Student: The target is a DUF2141 domain-containing protein from Spirosomataceae: MSIFLAALLALPRPAPNPPNKATLTVEIRNIRDNEGRIQLGLFKPSAGFPDKAKPFDTRMIAATKGSVQLVFAVEPGEYALAAYHDINSNGKLDTRLLGIPKEPYGFSNNVRPRMSAPSFADCKVVIGHDNKVIHIQLK

The starting nanobody, numbered sequentially along its chain, is: QVQLVESGGGLVQAGGSLRLSCAASGSDFSYLSVGWYRQAPGKQRELVAAIILGFIEKYADSVKGRFTLSRDNAKNTVYLQMNSLKPEDTAVYYCNVSNVRDYWGQGTQVTVSS

A model of the two together, with the target as the first chain:
């Protein structure tokens, strides 16, 4: 009677991060349809964030209703993120001057603007040496 | 409170160029988007060009390659450089700044003669 000694296959491990970098995974949620693209900007600290700053890095992916994930490998530090669903690149409005809802957007920490776009401090995500997962709800 | 001051419109021959300017006052506001719309008589207002979240640029298909957005952040001013103008570009051009609310300029007339 042979005892089958099955080697215990090691579960796949995540690849180790490159030296000096952690994996930041960003889930973009509340994508309403499959049209257009999701654009995501990653920013380092700046008083000009978001509209007067240049993103440190960007990602673009085809929109999928529901959610998509985008990944950065980043050094430890402070970051902010802004996401946009560019649904209709043709830019056509309906017959009313202000009747079309704006295309969906979101910021890290899911900050909602009131009088102005949020500051970097409002949207700040601190990345250490461990991997981090965040989500951004489009609205 | 944001106020927008538009300038640079006028009459130009087909093939010519104009640069529109939109200076935003109310200072220190961070915007979600800034851009230009236009409306010809009897037509709907349409997007011409916009910068969204500071890094996403959208252009109407009819103006791609001819019109270019730029910014001077120190002056809180957005420009629309319009080259190779056509009679079909004749319209009132409106600056729009979006935050939680939309802010509109009074418009500047652009007339392109053949």
């Amino acid at each position: 009677m042979s005892i089958f000694l099955a080697a215990l296959l090691a579960l796949p491990r995540p690849a180790p991060n490159p030296p000096n970098k952690a994996t930041l995974t960003v889930e973009i949620r509340n994508i309403r349809d499959n049209e257009g693209r999701i654009q995501l900007g990653l920013f380092k600290p700046s008083a000009g964030f978001p509209d007067k700053a240049k993103p440190f890095d960007t990602r673009m992916i085809a929109a999928t209703k529901g959610s998509v994930q985008l990944v950065f490998a980043v050094e430890p530090g402070e970051y902010a993120l802004a996401a946009y669903h560019d649904i209709n690149s043709n830019g056509k409005l309906d017959t009313r001057l202000l009747g079309i809802p704006k295309e969906p957007y979101g910021f890290s920490n899911n900050v909602r603007p009131r009088m102005s776009a949020p500051s970097f401090a409002d949207c700040k995500v601190v990345i250490g040496h461990d991997n981090k997962v965040i989500h951004i709800q489009l609205k | 409170q944001v106020q927008l001051v538009e300038s640079g419109g006028g009459l130009v021959q087909a093939g010519g160029s104009l640069r529109l300017s939109c200076a935003a006052s109310g200072s220190d506001f961070s915007y979600l988007s800034v851009g230009w719309y236009r409306q010809a008589p009897g037509k709907q207002r349409e997007l011409v060009a916009a910068i969204i979240l500071g890094f996403i640029e959208k252009y109407a298909d009819s103006v791609k390659g001819r019109f270019t957005l730029s910014r001077d952040n120190a002056k809180n001013t957005v420009y629309l450089q319009m080259n190779s103008l056509k009679p079909e570009d004749t319209a009132v051009y409106y600056c729009n700044v979006s935050n939680v609310r939309d802010y509109w300029g009074q418009g500047t007339q652009v007339t392109v003669s053949s």

Tutor: Every structure and binding outcome we discuss is computed rather than measured.

Student: What does F55P do? In the binder's CDR2, F55 rests against target L40, G41, F43, P55 and T58.

Tutor: It is predicted to diminish binding sharply, leaving no reliable placement on the target. Proline probably cannot fill that largely nonpolar patch, and it also constrains the backbone.

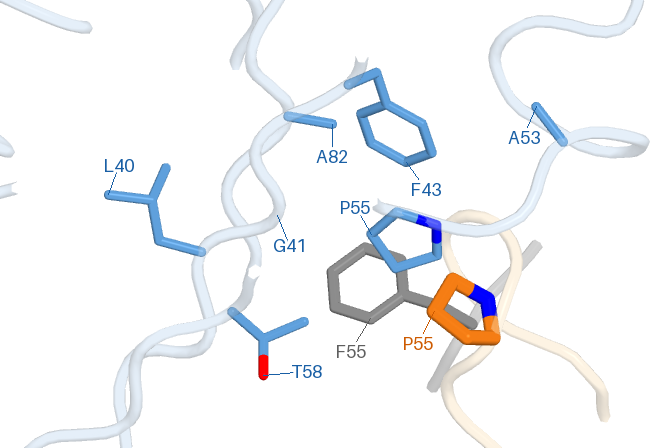
F55P overlaid on the earlier pose near target G41, F43 and P55, with the old side chain gray, the new one orange and target residues blue. Only one of the repeated predictions is pictured each time, with dashes for its possible hydrogen bonds; the text counts only contacts that most of the models share.

Student: How about L32V/F55Y/N99I/D102E? Besides F55's patch, L32 touches target Y105, F107, P113 and A117, N99 hydrogen-bonds to the backbone of target M115 and S116, and D102 pairs with target K102.

Tutor: Together they are expected to hurt. Y55 and I99 find hydrogen bonds, but V32 loses target P113 and A117, N99's original bonds vanish, and E102 forms no salt bridge. No single substitution can be blamed.

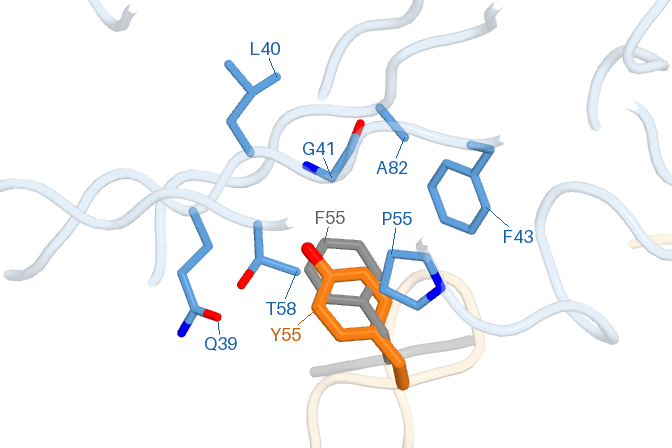
F55Y beside target G41, F43, P55 and T58.

Student: And G54E, where the CDR2 glycine only grazes target P50, D51 and A53?

Tutor: The prediction is diminished binding. Glutamate reaches target D51, A53 and K54, while binder L32 loses target P113. Placing an acid beside D51 may be unfavorable.

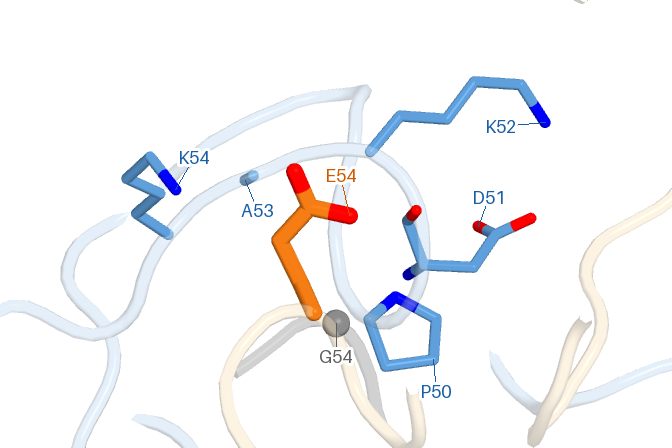
G54E near target D51, A53 and K54.

Student: What about F55K/K58L/Y59L/D102A? F55 and D102 have the contacts we described, K58 forms salt bridges with target D86 and E103, and Y59 has no consistent partner.

Tutor: That is expected to hurt badly, and no dependable pose emerges. Removing salt bridges while putting a charge on a nonpolar patch could explain it, though the effects cannot be separated.

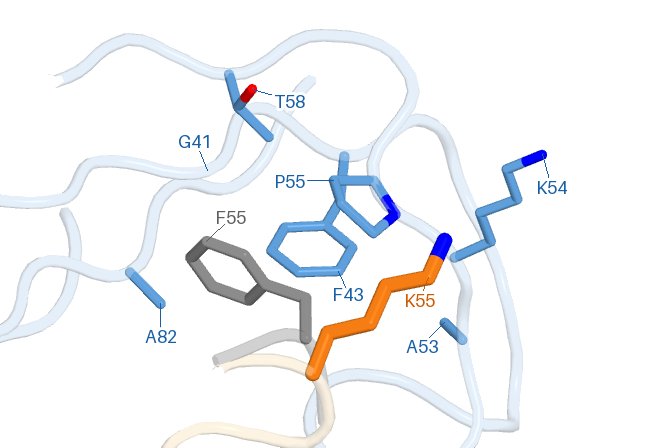
F55K overlaid on the earlier pose near target F43, P55 and T58.

Student: Suppose F55L alone replaces the ring lying against target L40 through T58?

Tutor: Predicted binding is essentially unchanged. Leucine touches target Q39 and L40, and binder I56, N73 and V100 gain contacts. Apparently another sizeable hydrophobic side chain can serve here. The starting sequence remains the best design so far.

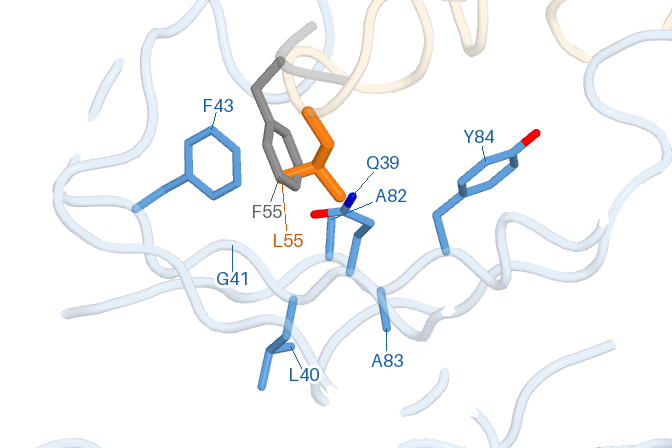
F55L beside target Q39 and L40.

Student: What happens with I56R/Y59F/N99T? I56 lies against target Q39 and Y84, Y59 lacks a regular contact, and N99 bonds to target M115 and S116.

Tutor: Binding is predicted to diminish greatly, with the complex left uncertain. Arginine may suit the surface of Y84 poorly, or threonine may miss asparagine's bonds.

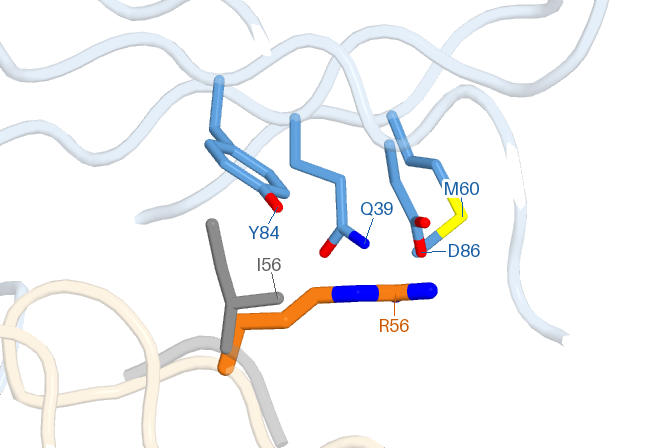
I56R overlaid on the earlier pose near target Q39, Y84 and D86.

Student: And L53N? This CDR2 leucine nestles against target A82 and F107.

Tutor: By itself it is expected to hurt severely, and the binder finds no convincing position. Asparagine is similar in size but polar, which suggests this spot needs a hydrophobic side chain.

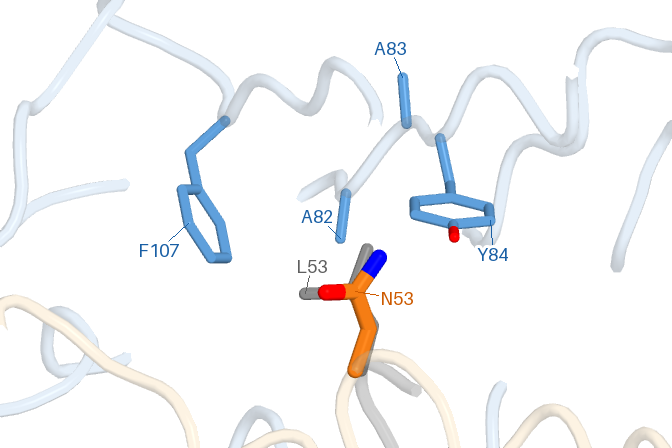
L53N overlaid on the earlier pose near target A82 and F107.

Student: How does F29L/S30N/I56V/D102V fare? In CDR1, F29 touches target S116 and bonds through its backbone to target K52, while S30 bonds to target A117. I56 meets target Q39 and Y84, and D102 pairs with target K102.

Tutor: This variant is predicted to boost binding and becomes the best design so far. N30 hydrogen-bonds to the backbone of target F49 and D51, and binder R71 gains a salt bridge with D51, though it also nears the like-charged target K52. L29 keeps the backbone bond, V56 keeps its neighbors, and V102 gives up the salt bridge. Better anchoring of the D51 loop may be responsible, but the credit belongs to the set.

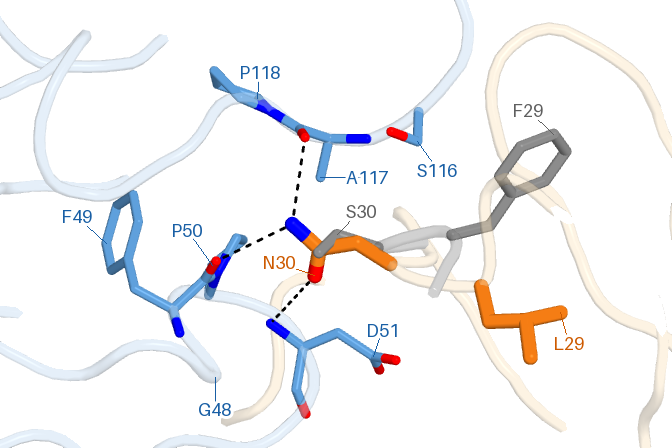
S30N and F29L near target F49, D51, S116 and A117.

Student: From there, what about N30F/L32T/L53F/V100T? N30 holds that loop, L32 touches target I100, F107, P113 and A117, L53 meets target A82, Y84 and F107, and V100 meets target R114 and M115.

Tutor: These are expected to hurt considerably. The binder shifts, and although both new rings make broad contact, N30's hydrogen bonds disappear, T32 touches only target Y105, and T100 loses target M115. The added bulk may displace the binder from a better fit.

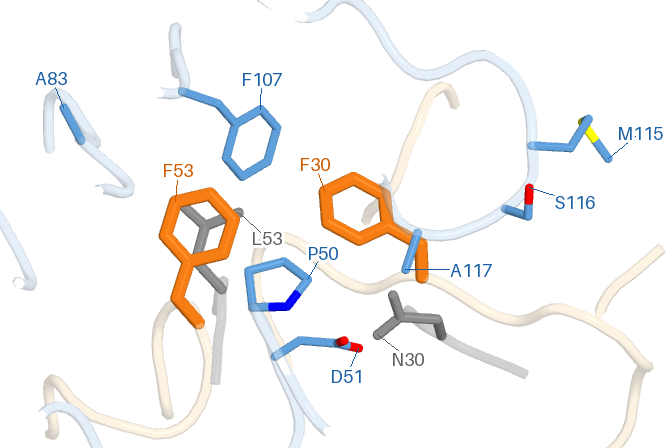
N30F and L53F with target P50, D51, F107 and A117.

Student: And L53Y alone, at that same site on target A82, Y84 and F107?

Tutor: A large drop in binding is predicted. Tyrosine keeps those neighbors and adds target Y105, but binder N30 and R71 lose their hydrogen bond and salt bridge to target D51. Given the asparagine result, this site seems to need both leucine's nonpolar character and its modest size.

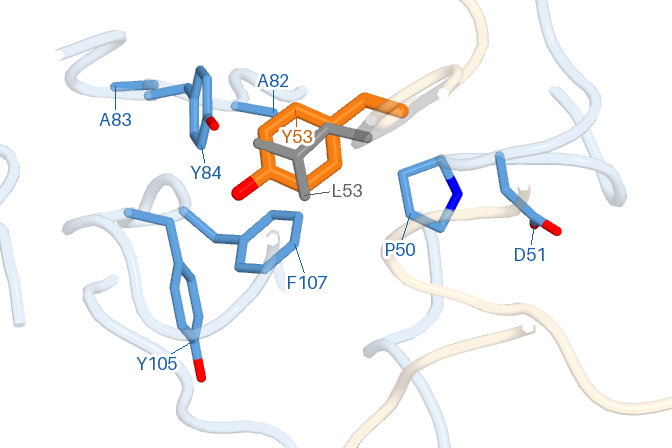
L53Y among target A82, Y84, Y105 and F107.

Student: What does V34K do? The CDR1 valine hardly reaches target D51.

Tutor: It is expected to help, and is carried forward. K34 forms a salt bridge with D51, while binder R71 loses its own and no longer crowds target K52. Binder N76 now bonds to K52 and L29 stops doing so. Lysine probably supplies a better-placed positive charge.

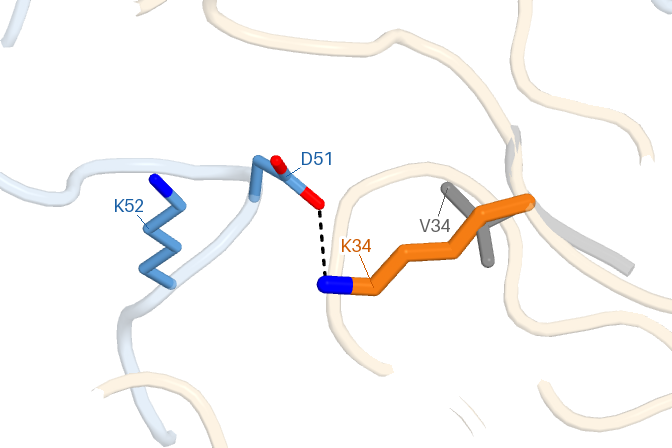
V34K near target D51 and K52.

Student: How about E57R, at a CDR2 position with no lasting target contact?

Tutor: Predicted binding stays about level, so it is not kept. Arginine finds no partner either, which probably explains why reversing the charge matters so little.

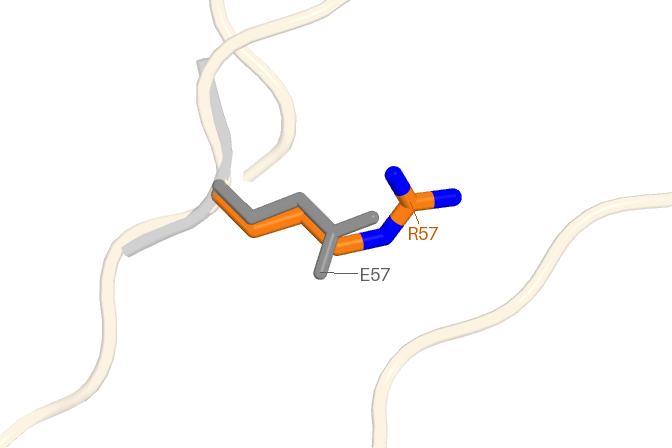
E57R, with no target residue close enough to draw.

Student: And N30M/V56Y/V102E? In the best design so far, N30 bonds to the backbone of target F49, D51, A117 and P118, V56 touches target Q39 and Y84, and V102 touches target G99.

Tutor: The combination is predicted to diminish binding. Y56 adds a hydrogen bond to target D86, but M30 and E102 only brush the target. Methionine cannot reproduce asparagine's side-chain bonds, a plausible but unisolated cause.

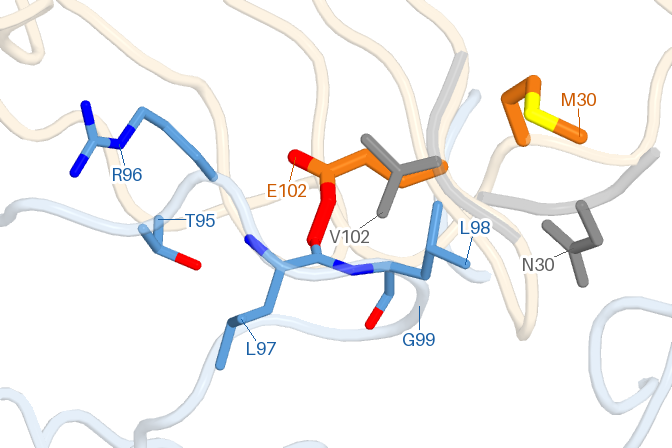
N30M and V102E, with the old binder overlaid on the new pose and target T95 through G99 drawn.

Student: What about S98R? This CDR3 serine touches target G99 and I100 and bonds to G99's backbone.

Tutor: It is expected neither to help nor to hurt, and is set aside. Arginine merely skims target I100 and P101. New contacts from binder D28 to target M115 and binder L29 to target K52 may offset the losses.

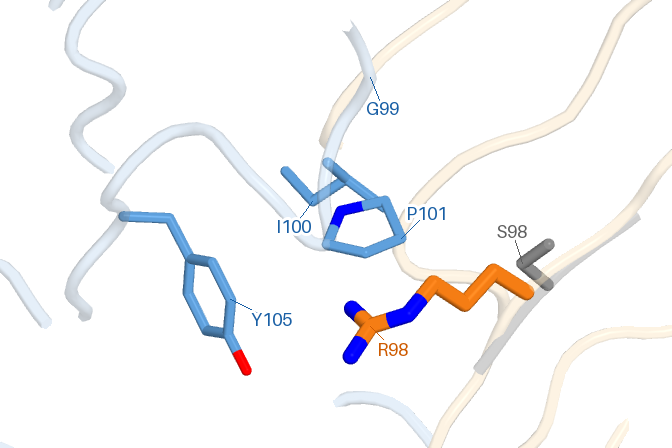
S98R near target G99, I100 and P101.

Student: And Y31F/E57R/S98R? Y31 lies against target D51 and bonds to it through its own backbone, E57 has no partner, and S98 holds target G99 and I100.

Tutor: Together they are predicted to boost binding, and all are kept. F31 preserves tyrosine's contacts, the arginines scarcely engage the target, and the D28 and L29 contacts appear again. Each arginine was neutral alone, which points toward Y31F or a combined effect, but the contacts do not explain the gain.

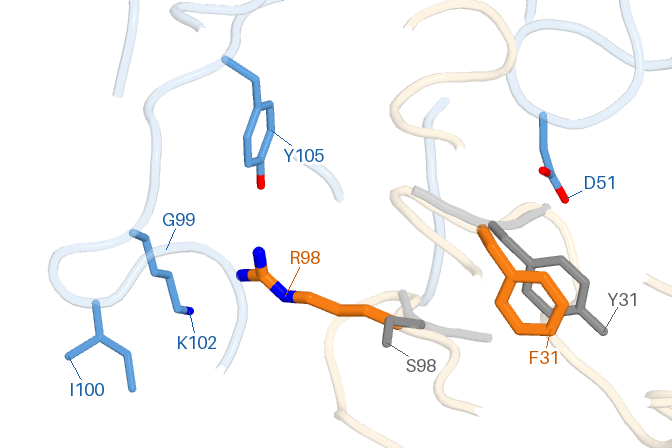
S98R and Y31F with target D51, G99, I100 and Y105.

Student: Which design is best overall?

Tutor: The one carrying F29L/S30N/Y31F/V34K/I56V/E57R/S98R/D102V, which has a confidently modelled interface and is predicted to bind far better than the start: QVQLVESGGGLVQAGGSLRLSCAASGSDLNFLSKGWYRQAPGKQRELVAAIILGFVRKYADSVKGRFTLSRDNAKNTVYLQMNSLKPEDTAVYYCNVRNVRVYWGQGTQVTVSS

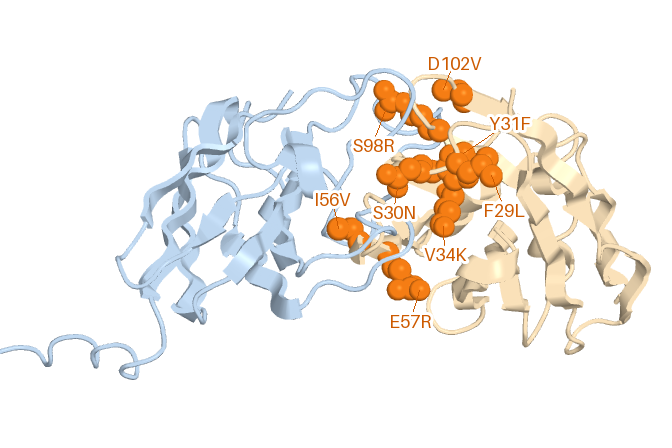
The final complex, with the target pale blue, the binder pale orange and side chains that differ from the start as orange spheres.

Student: So what does this target want from a binder?

Tutor: The predictions favor a hydrophobic center with well-placed polar anchors. In the center, that means leucine at binder 53 against target A82 and F107, phenylalanine or leucine at 55 near target L40, and aliphatic residues at 32 and 56. Around it, they favor lysine at 34 for target D51, and the best design also uses N30 to bond to the target backbone, F31 against D51, K58 opposite target D86 and E103, and N99 and V100 along the loop containing target M115.

They disfavor asparagine or tyrosine at 53, proline at 55 and glutamate at 54. Less certainly, since these came in groups, avoid a charge at 55 or 56 and bulky nonpolar residues at 30. Extra contacts are not expected to help when they cost the existing anchors.